# Reading a nanobody interface with acylphosphatase

The target is an acylphosphatase from Verrucomicrobiota: MTAKNVLYSGRVQGVGFRYSTKRIASGFDVTGWIKNLPDGRVELLAQALEADELEAFLEDIQQSSLSSHIRQREVNAIAAQPNLRGFSILRD

The starting binder is a nanobody (VHH) of 122 residues: QVQLVESGGGSAQPGGSLRLSCAVSGSTLALIMLGWFRQAPGKQRELVARINVFSDHLNYADSVKGRFTISRDNGWNTVYLQSNSLKPEDSAVYYCNVKLGDEEDNEKYPYWGQGTQVTVSS

The site spans two helical stretches of the target, one carrying Arg23, Ile24, Ser26 and Gly27, the other Glu53, Ala56, Asp60 and Gln63, along with the loop residues Phe28 and Asp29. Numbering is sequential along each chain and follows no antibody scheme.

All structures and binding outcomes here are computed predictions, and none has been measured in an experiment. Each variant mutates the binder and is compared with the parent sequence, meaning the best design so far. Its mutations are carried forward only if it becomes the new parent.

## 1. p.Arg50His, p.Asn106Tyr and p.Lys108Trp

Binder Arg50, in CDR2, lies against target Phe28 and forms a salt bridge with Glu53. In CDR3, Asn106 touches target Gly86 and hydrogen-bonds to the Phe87 backbone, while binder Lys108 rests on target Ser26. What happens when all three become aromatic?

The variant is predicted to bind far worse, and no reliable pose emerges. Losing the salt bridge may contribute, but the three mutations cannot be judged separately.

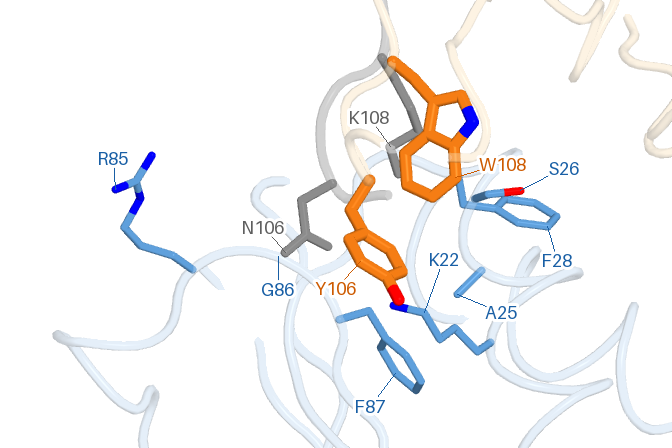
Mutations p.Asn106Tyr and p.Lys108Trp are overlaid on the parent's pose near target Ser26, Gly86 and Phe87, with old side chains gray, new ones orange and target residues blue. These views use one predicted model apiece and draw its polar contacts as dashes; some don't hold up in repeat predictions, and the text doesn't count them.

## 2. p.Phe54Leu

Phe54, in the binder's CDR2, sits against target Ser20, Arg23 and Ile24. Can leucine, also hydrophobic, do the same job?

Leucine yields a binder that is predicted to bind far worse and cannot be placed with confidence. A broad, flat ring probably covers this helix face in a way that a smaller, branched side chain cannot.

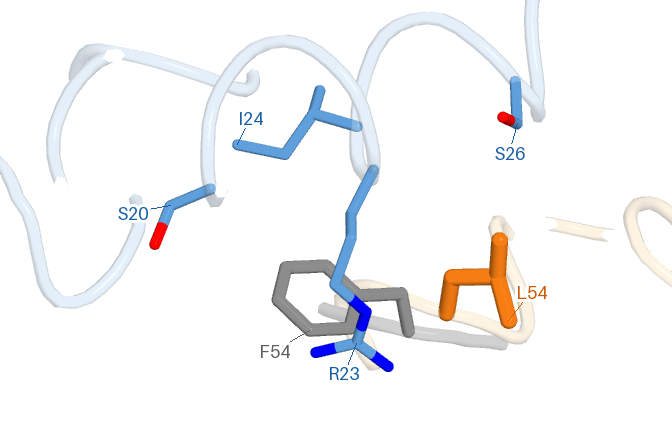
Mutation p.Phe54Leu is shown with target Ser20, Arg23 and Ile24.

## 3. p.Lys99Arg

In CDR3, Lys99 makes a salt bridge with target Asp29. What comes of keeping the positive charge but presenting it on arginine?

Conservative as it looks, this variant is predicted to bind far worse, with no dependable pose. The bulkier guanidinium group may fit poorly among its present neighbours, though there are no contacts to check that against.

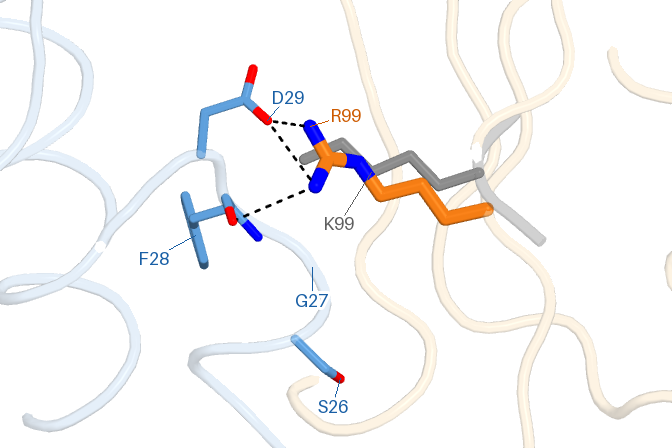
Mutation p.Lys99Arg appears beside target Gly27, Phe28 and Asp29.

## 4. p.Asn52Tyr

Asn52 of CDR2 hydrogen-bonds to the backbone of target Ile24. How does the interface respond to a much larger tyrosine?

The nanobody is predicted to bind worse. It adopts a different pose, with Tyr52 against target Asp29, Glu50 and Glu53. The ring probably cannot fit where the short amide reaches the backbone.

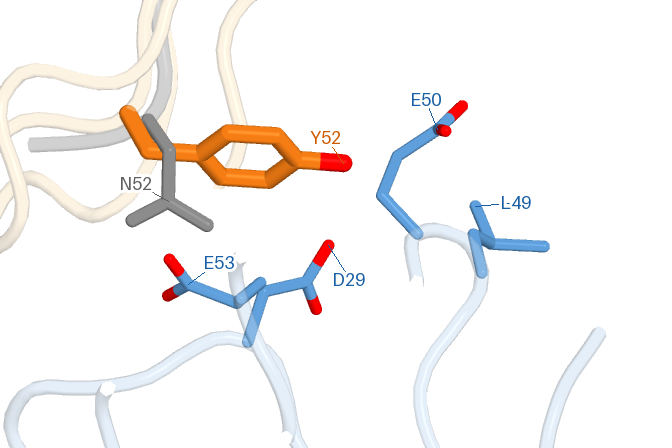
Mutation p.Asn52Tyr is drawn near target Asp29, Glu50 and Glu53, with the parent overlaid on the variant's pose.

## 5. p.Ser55Arg

Ser55, also in CDR2, hydrogen-bonds to target Asp60. Would a positively charged arginine suit that acidic partner?

With arginine, the design is predicted to bind far worse, and its placement becomes uncertain. Opposite charges help only if the geometry lets them meet, and this spot seems to have room only for something small.

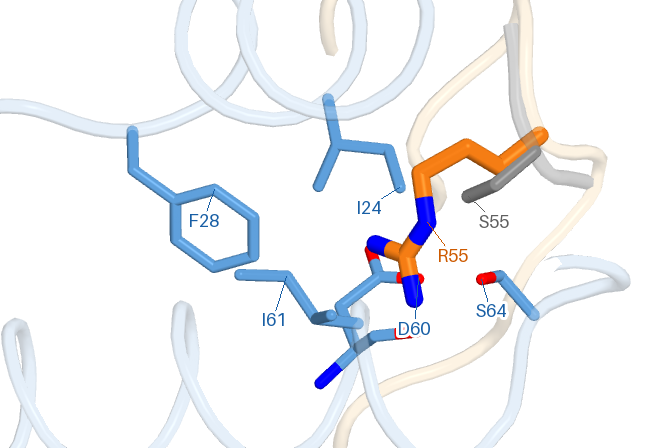
Mutation p.Ser55Arg is overlaid on the parent's pose near target Ile24, Asp60 and Ser64.

## 6. p.Phe54Asp, p.Glu104Gln and p.Asn106Ala

Binder Phe54 covers target Ser20, Arg23 and Ile24. In CDR3, Glu104 grazes target Lys22, and binder Asn106 meets target Gly86 and Phe87. What if they become aspartate, glutamine and alanine, respectively?

This combination is predicted to bind far worse and gives no trustworthy pose. Aspartate could in principle pair with target Arg23, but it offers little nonpolar surface. That is a plausible cause, although the CDR3 mutations may share the blame.

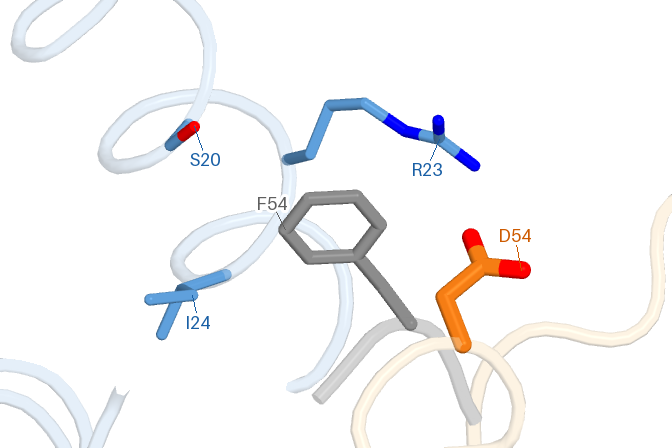
Mutation p.Phe54Asp is overlaid on the parent's pose beside target Ser20, Arg23 and Ile24.

## 7. p.Phe54Val

Can compact, nonpolar valine take over from binder Phe54 against target Ser20, Arg23 and Ile24?

The valine variant is predicted to bind far worse, leaving the complex poorly defined. Valine is even shorter than leucine, and the two results suggest that hydrophobicity without reach is insufficient.

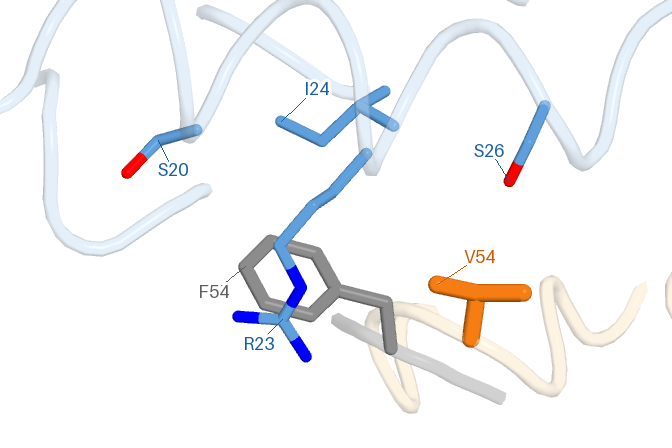
Target Ser20, Arg23 and Ile24 are shown with p.Phe54Val.

## 8. p.Phe54His

Histidine keeps a flat aromatic ring. How does it fare in place of binder Phe54, facing target Ser20, Arg23 and Ile24?

This variant too is predicted to bind far worse, with no settled pose. Histidine is smaller and more polar, so the patch appears to want phenylalanine's size and nonpolar character together.

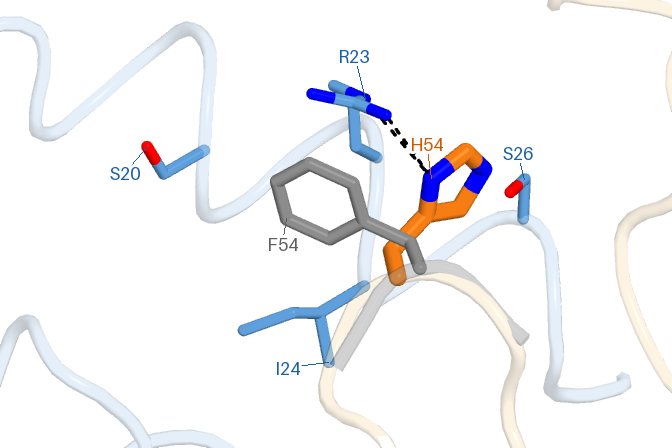
Mutation p.Phe54His appears with target Ser20, Arg23 and Ile24.

## 9. p.Asn59Asp

Asn59 in CDR2 only brushes target Ala56. Does a negative charge on a side chain of nearly the same shape matter here?

It does, as the variant is predicted to bind worse. Asp59 keeps the same faint touch, so the contacts do not explain the result. Repulsion from the acidic target helix, which includes Asp60, is one possibility.

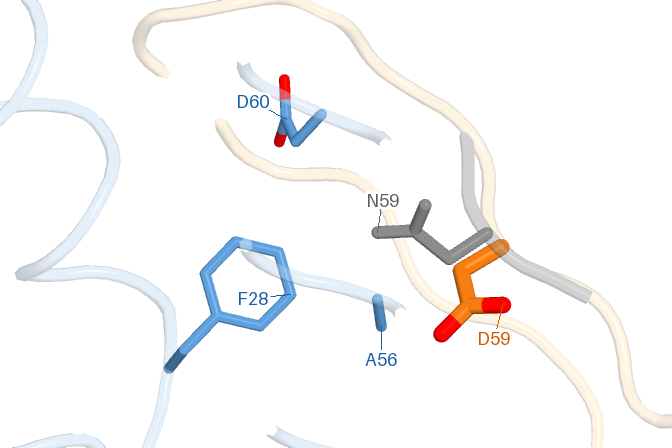
Mutation p.Asn59Asp is shown near target Phe28, Ala56 and Asp60.

## 10. p.Ala30Glu, p.Ile32Leu and p.Lys99Arg

In CDR1, Ala30 has no stable contact and Ile32 leans on target Ser26. Binder Lys99 pairs with target Asp29. What do glutamate, leucine and arginine do together at these positions?

The resulting design is predicted to bind better and becomes the parent sequence, with all three mutations. Glu30 gains a salt bridge with target Arg23, and Leu32 stays on target Ser26. Arg99 keeps the bridge to target Asp29 while hydrogen-bonding to the Gly27 backbone and lying against Phe28.

The new charge pair is an appealing explanation, but no variant isolates it. Since p.Lys99Arg alone fares badly, its effect seems to depend on its companions.

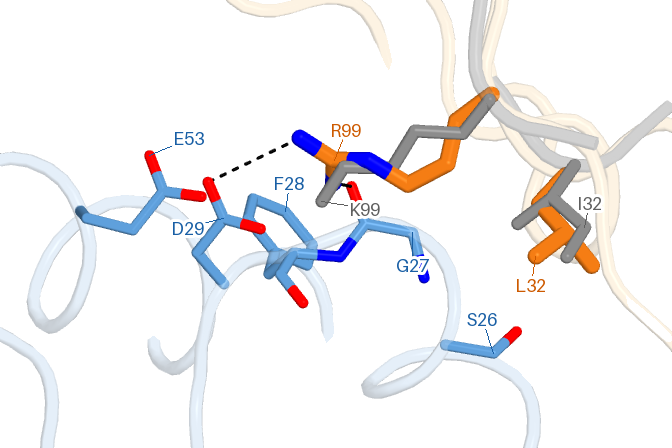
Mutations p.Lys99Arg and p.Ile32Leu are drawn with target Ser26, Gly27, Phe28 and Asp29.

## 11. p.Glu30Lys, p.Asn52His and p.Asp105Asn

Binder Glu30 pairs with target Arg23, and binder Asn52 now hydrogen-bonds to target Asp60 as well as the Ile24 backbone. Asp105 in CDR3 has no regular partner. What follows from reversing the first charge, putting histidine at 52 and neutralizing 105?

The variant is predicted to bind far worse. Neither Lys30 nor Asn105 holds a contact. His52 instead hydrogen-bonds to the target's Gly27 backbone and touches Phe28, while binder Lys108 gains a bond to the backbone of target Val30. These additions probably fail to repay the lost salt bridge and asparagine bonds.

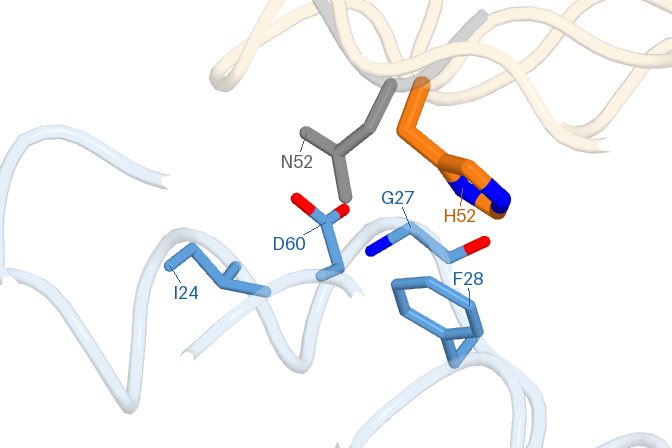
Mutation p.Asn52His appears among target Ile24, Gly27, Phe28 and Asp60.

## 12. p.Gly101Ile

Gly101 in CDR3 makes no lasting contact with the target. What does adding an isoleucine side chain do?

It gives a design that is predicted to bind far worse and lacks a credible pose. Direct contacts offer no explanation. Glycine permits backbone angles that isoleucine resists, so the loop's shape may depend on it.

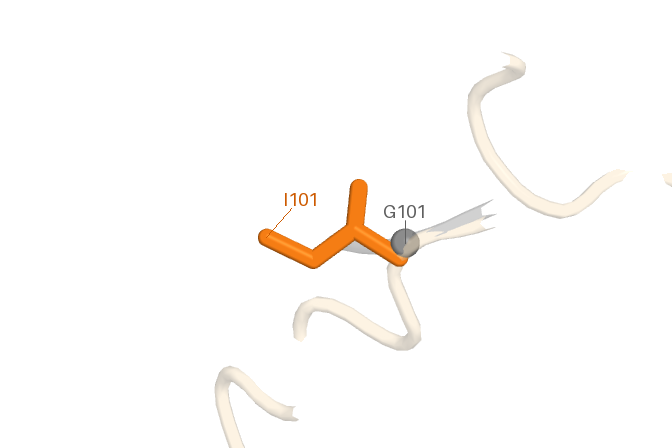
Mutation p.Gly101Ile is shown with no target residue close enough to draw.

## 13. p.Arg99Lys, p.Asp105Thr and p.Lys108Gln

Binder Arg99 engages target Gly27, Phe28 and Asp29, whereas binder Asp105 has no steady partner. Binder Lys108 rests on target Ser26 and hydrogen-bonds to the backbones of Ala25 and Phe28. How do lysine, threonine and glutamine serve in their places?

Together they make a variant that is predicted to bind worse. Lys99 retains the bridge to target Asp29 and bonds to the Ser26 and Phe28 backbones, and binder Thr105 remains unengaged. Gln108 keeps only the contact with target Ser26, and binder Asn52 loses its bond to target Asp60. The lost hydrogen bonds may account for the decline.

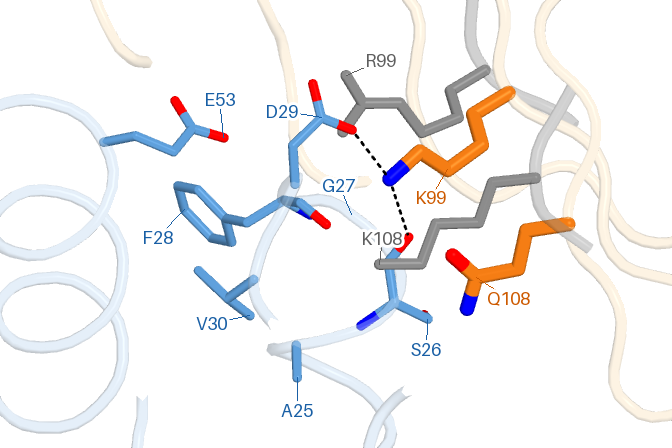
Mutations p.Arg99Lys and p.Lys108Gln are shown along target Ala25 through Val30.

## 14. p.Ser55Tyr

Binder Ser55 offers its hydroxyl to target Asp60. Can tyrosine, which also has a hydroxyl, stand in?

The tyrosine variant is predicted to bind far worse, and no clear pose is found. Its hydroxyl sits at the far end of a rigid ring. As with arginine, excess bulk is the likely problem.

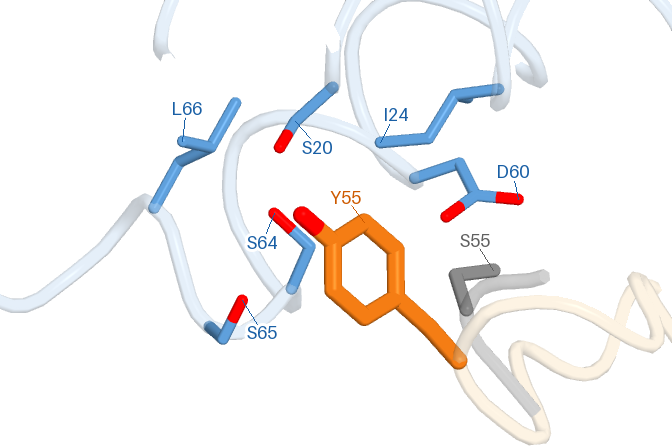
Mutation p.Ser55Tyr is overlaid on the parent's pose near target Ile24, Asp60 and Ser64.

## 15. p.Asp105Thr

Binder Asp105 has no consistent contact with the target. What does threonine do here on its own?

This variant is predicted to bind better, so Thr105 joins the parent sequence. It has no consistent contact either, leaving the gain unexplained, though a change in loop shape or charge could be involved. The decline in variant 13 therefore probably comes from the mutations at 99 or 108.

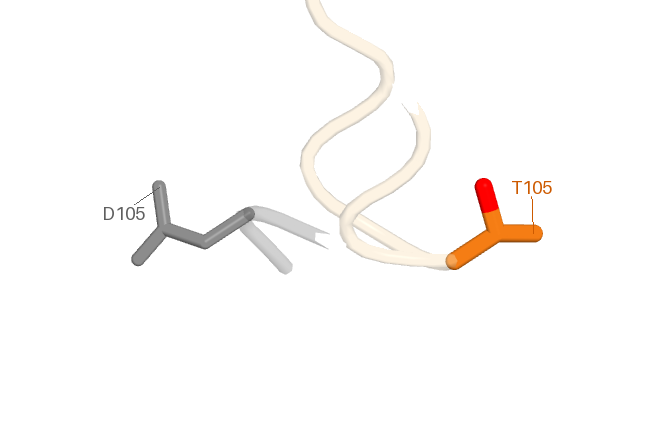
Mutation p.Asp105Thr is shown with the parent overlaid on the variant's pose and no target residue near enough to draw.

## 16. p.Met33Leu, p.Asn52Gln and p.Asn59Ser

Met33 in CDR1 skims target Gly27, binder Asn52 bonds to target Ile24 and Asp60, and binder Asn59 just reaches target Ala56. What do three chemically mild mutations add up to?

The design is predicted to bind far worse, with no convincing placement. Glutamine's extra carbon may misplace the amide at 52, consistent with the other larger residues tried there, but its effect is not isolated.

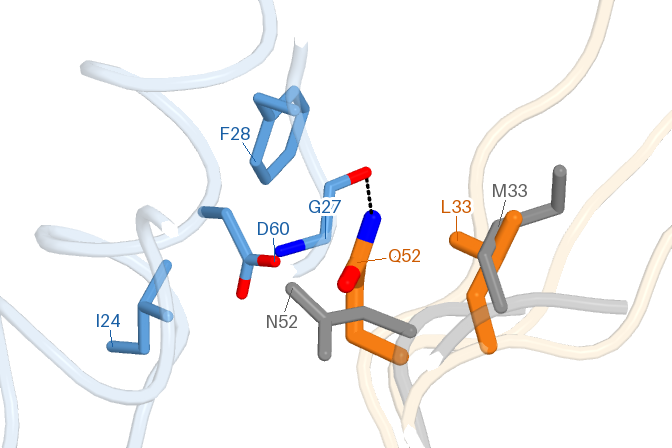
Mutations p.Asn52Gln and p.Met33Leu appear with target Ile24, Gly27, Phe28 and Asp60.

## 17. p.Arg50Val

Binder Arg50 lies along target Phe28 and pairs with Glu53. Would a small hydrophobic residue suit that aromatic neighbour?

With valine, the nanobody is predicted to bind far worse. Val50 hardly reaches target Phe28, and binder Arg99 switches its salt bridge from target Asp29 to Glu53. Binder Asn52 trades its bond with target Asp60 for contact with Phe28, and binder Asn59 settles on target Ala56. Arginine apparently supplies both length and charge, which this rearrangement cannot replace.

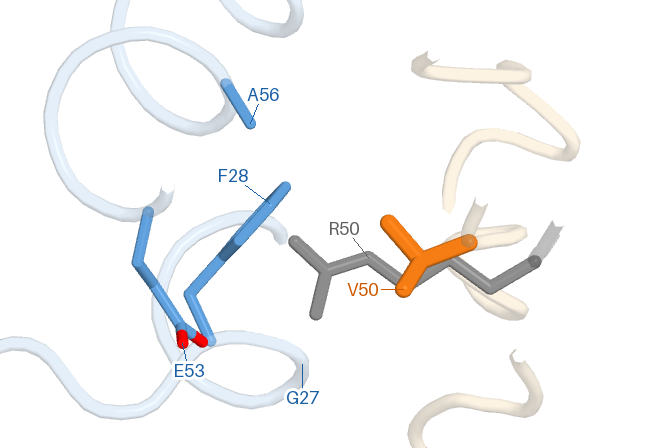
Mutation p.Arg50Val is drawn with target Phe28, Glu53 and Ala56.

## 18. p.His57Val

His57 in CDR2 rests against target Asp60 and Gln63. How does a small hydrophobic residue fare here?

The variant is predicted to bind better and becomes the parent sequence. Val57 keeps both contacts and adds target Ser64. Binder Asn52 now also presses against target Asp60, and binder Ser55 against target Ile24. The smaller side chain plausibly lets CDR2 sit more snugly.

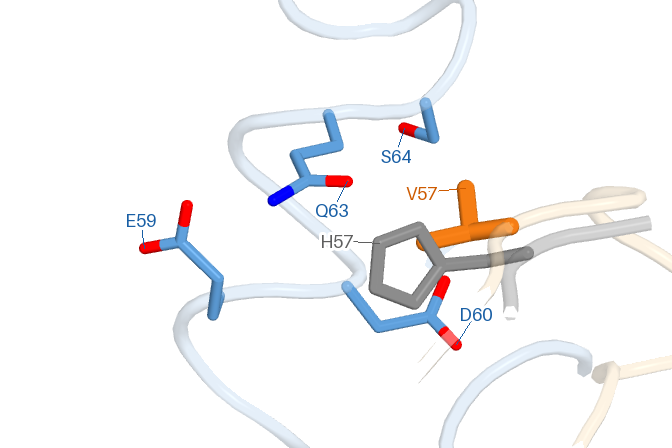
Mutation p.His57Val appears beside target Asp60, Gln63 and Ser64.

## 19. p.Leu32Tyr, p.Phe54Asn and p.Arg99Phe

Binder Leu32 touches target Ser26, and binder Phe54 now covers target Tyr19, Ser20, Arg23 and Ile24. Binder Arg99 lies against target Gly27 and bonds to its backbone. What if positions 32 and 99 gain rings while 54 becomes asparagine?

The result is predicted to bind far worse, and its pose is unresolved. Removing Phe54 is a likely cause, given the single mutations there, though the new rings may also interfere.

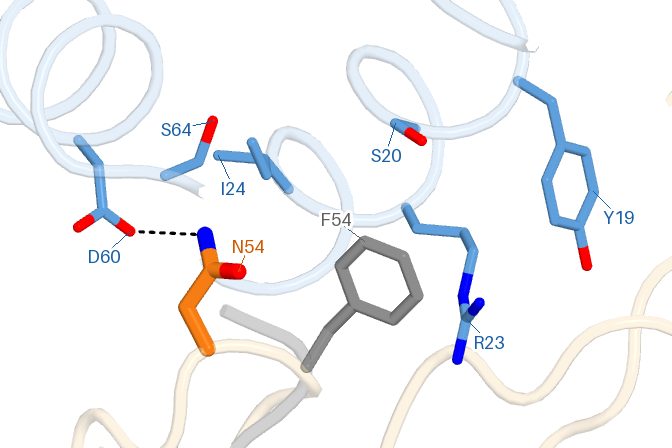
Mutation p.Phe54Asn is shown with target Tyr19, Ser20, Arg23 and Ile24.

## What this target asks of a binder

The best design is variant 18, which carries p.Ala30Glu, p.Ile32Leu, p.His57Val, p.Lys99Arg and p.Asp105Thr. It is predicted to bind far better than the starting nanobody, with a confidently modelled interface.

Its sequence is: QVQLVESGGGSAQPGGSLRLSCAVSGSTLELLMLGWFRQAPGKQRELVARINVFSDVLNYADSVKGRFTISRDNGWNTVYLQSNSLKPEDSAVYYCNVRLGDEETNEKYPYWGQGTQVTVSS

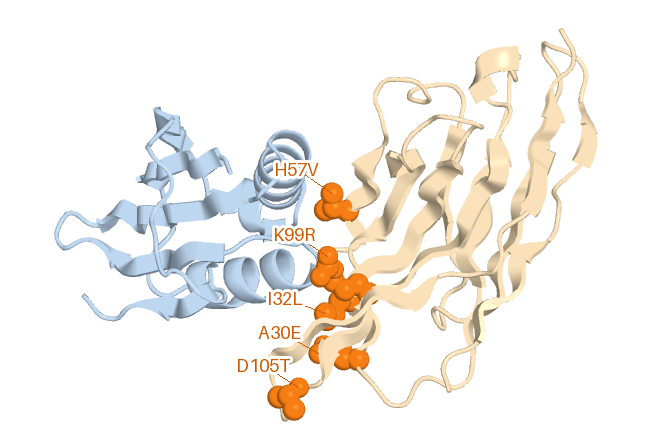
The final complex is shown with the target pale blue, the binder pale orange and side chains that differ from the start as orange spheres.

The predictions favor an interface built around the binder's CDR2. Position 54 wants a large, nonpolar ring against target Tyr19, Ser20, Arg23 and Ile24. Position 50 wants a long, positive arginine across target Phe28 and Glu53. Short polar residues, Asn52 and Ser55, suit target Ile24 and Asp60, while a compact Val57 fits against target Asp60, Gln63 and Ser64.

Around that core, the favored design pairs an acidic Glu30 with target Arg23, rests Leu32 and Lys108 on target Ser26, and lays Met33 on target Gly27 and Phe28. Its Arg99 bonds to the backbone of target Gly27, without the earlier bridge to Asp29. Support for these choices is less direct, because it comes from combined mutations.

The predictions argue against smaller or polar replacements for binder Phe54, added bulk at 52 or 55, a shorter residue at 50 and a negative charge at 59. They also prefer glycine to isoleucine at 101 and threonine to aspartate at 105, although neither position steadily touches the target.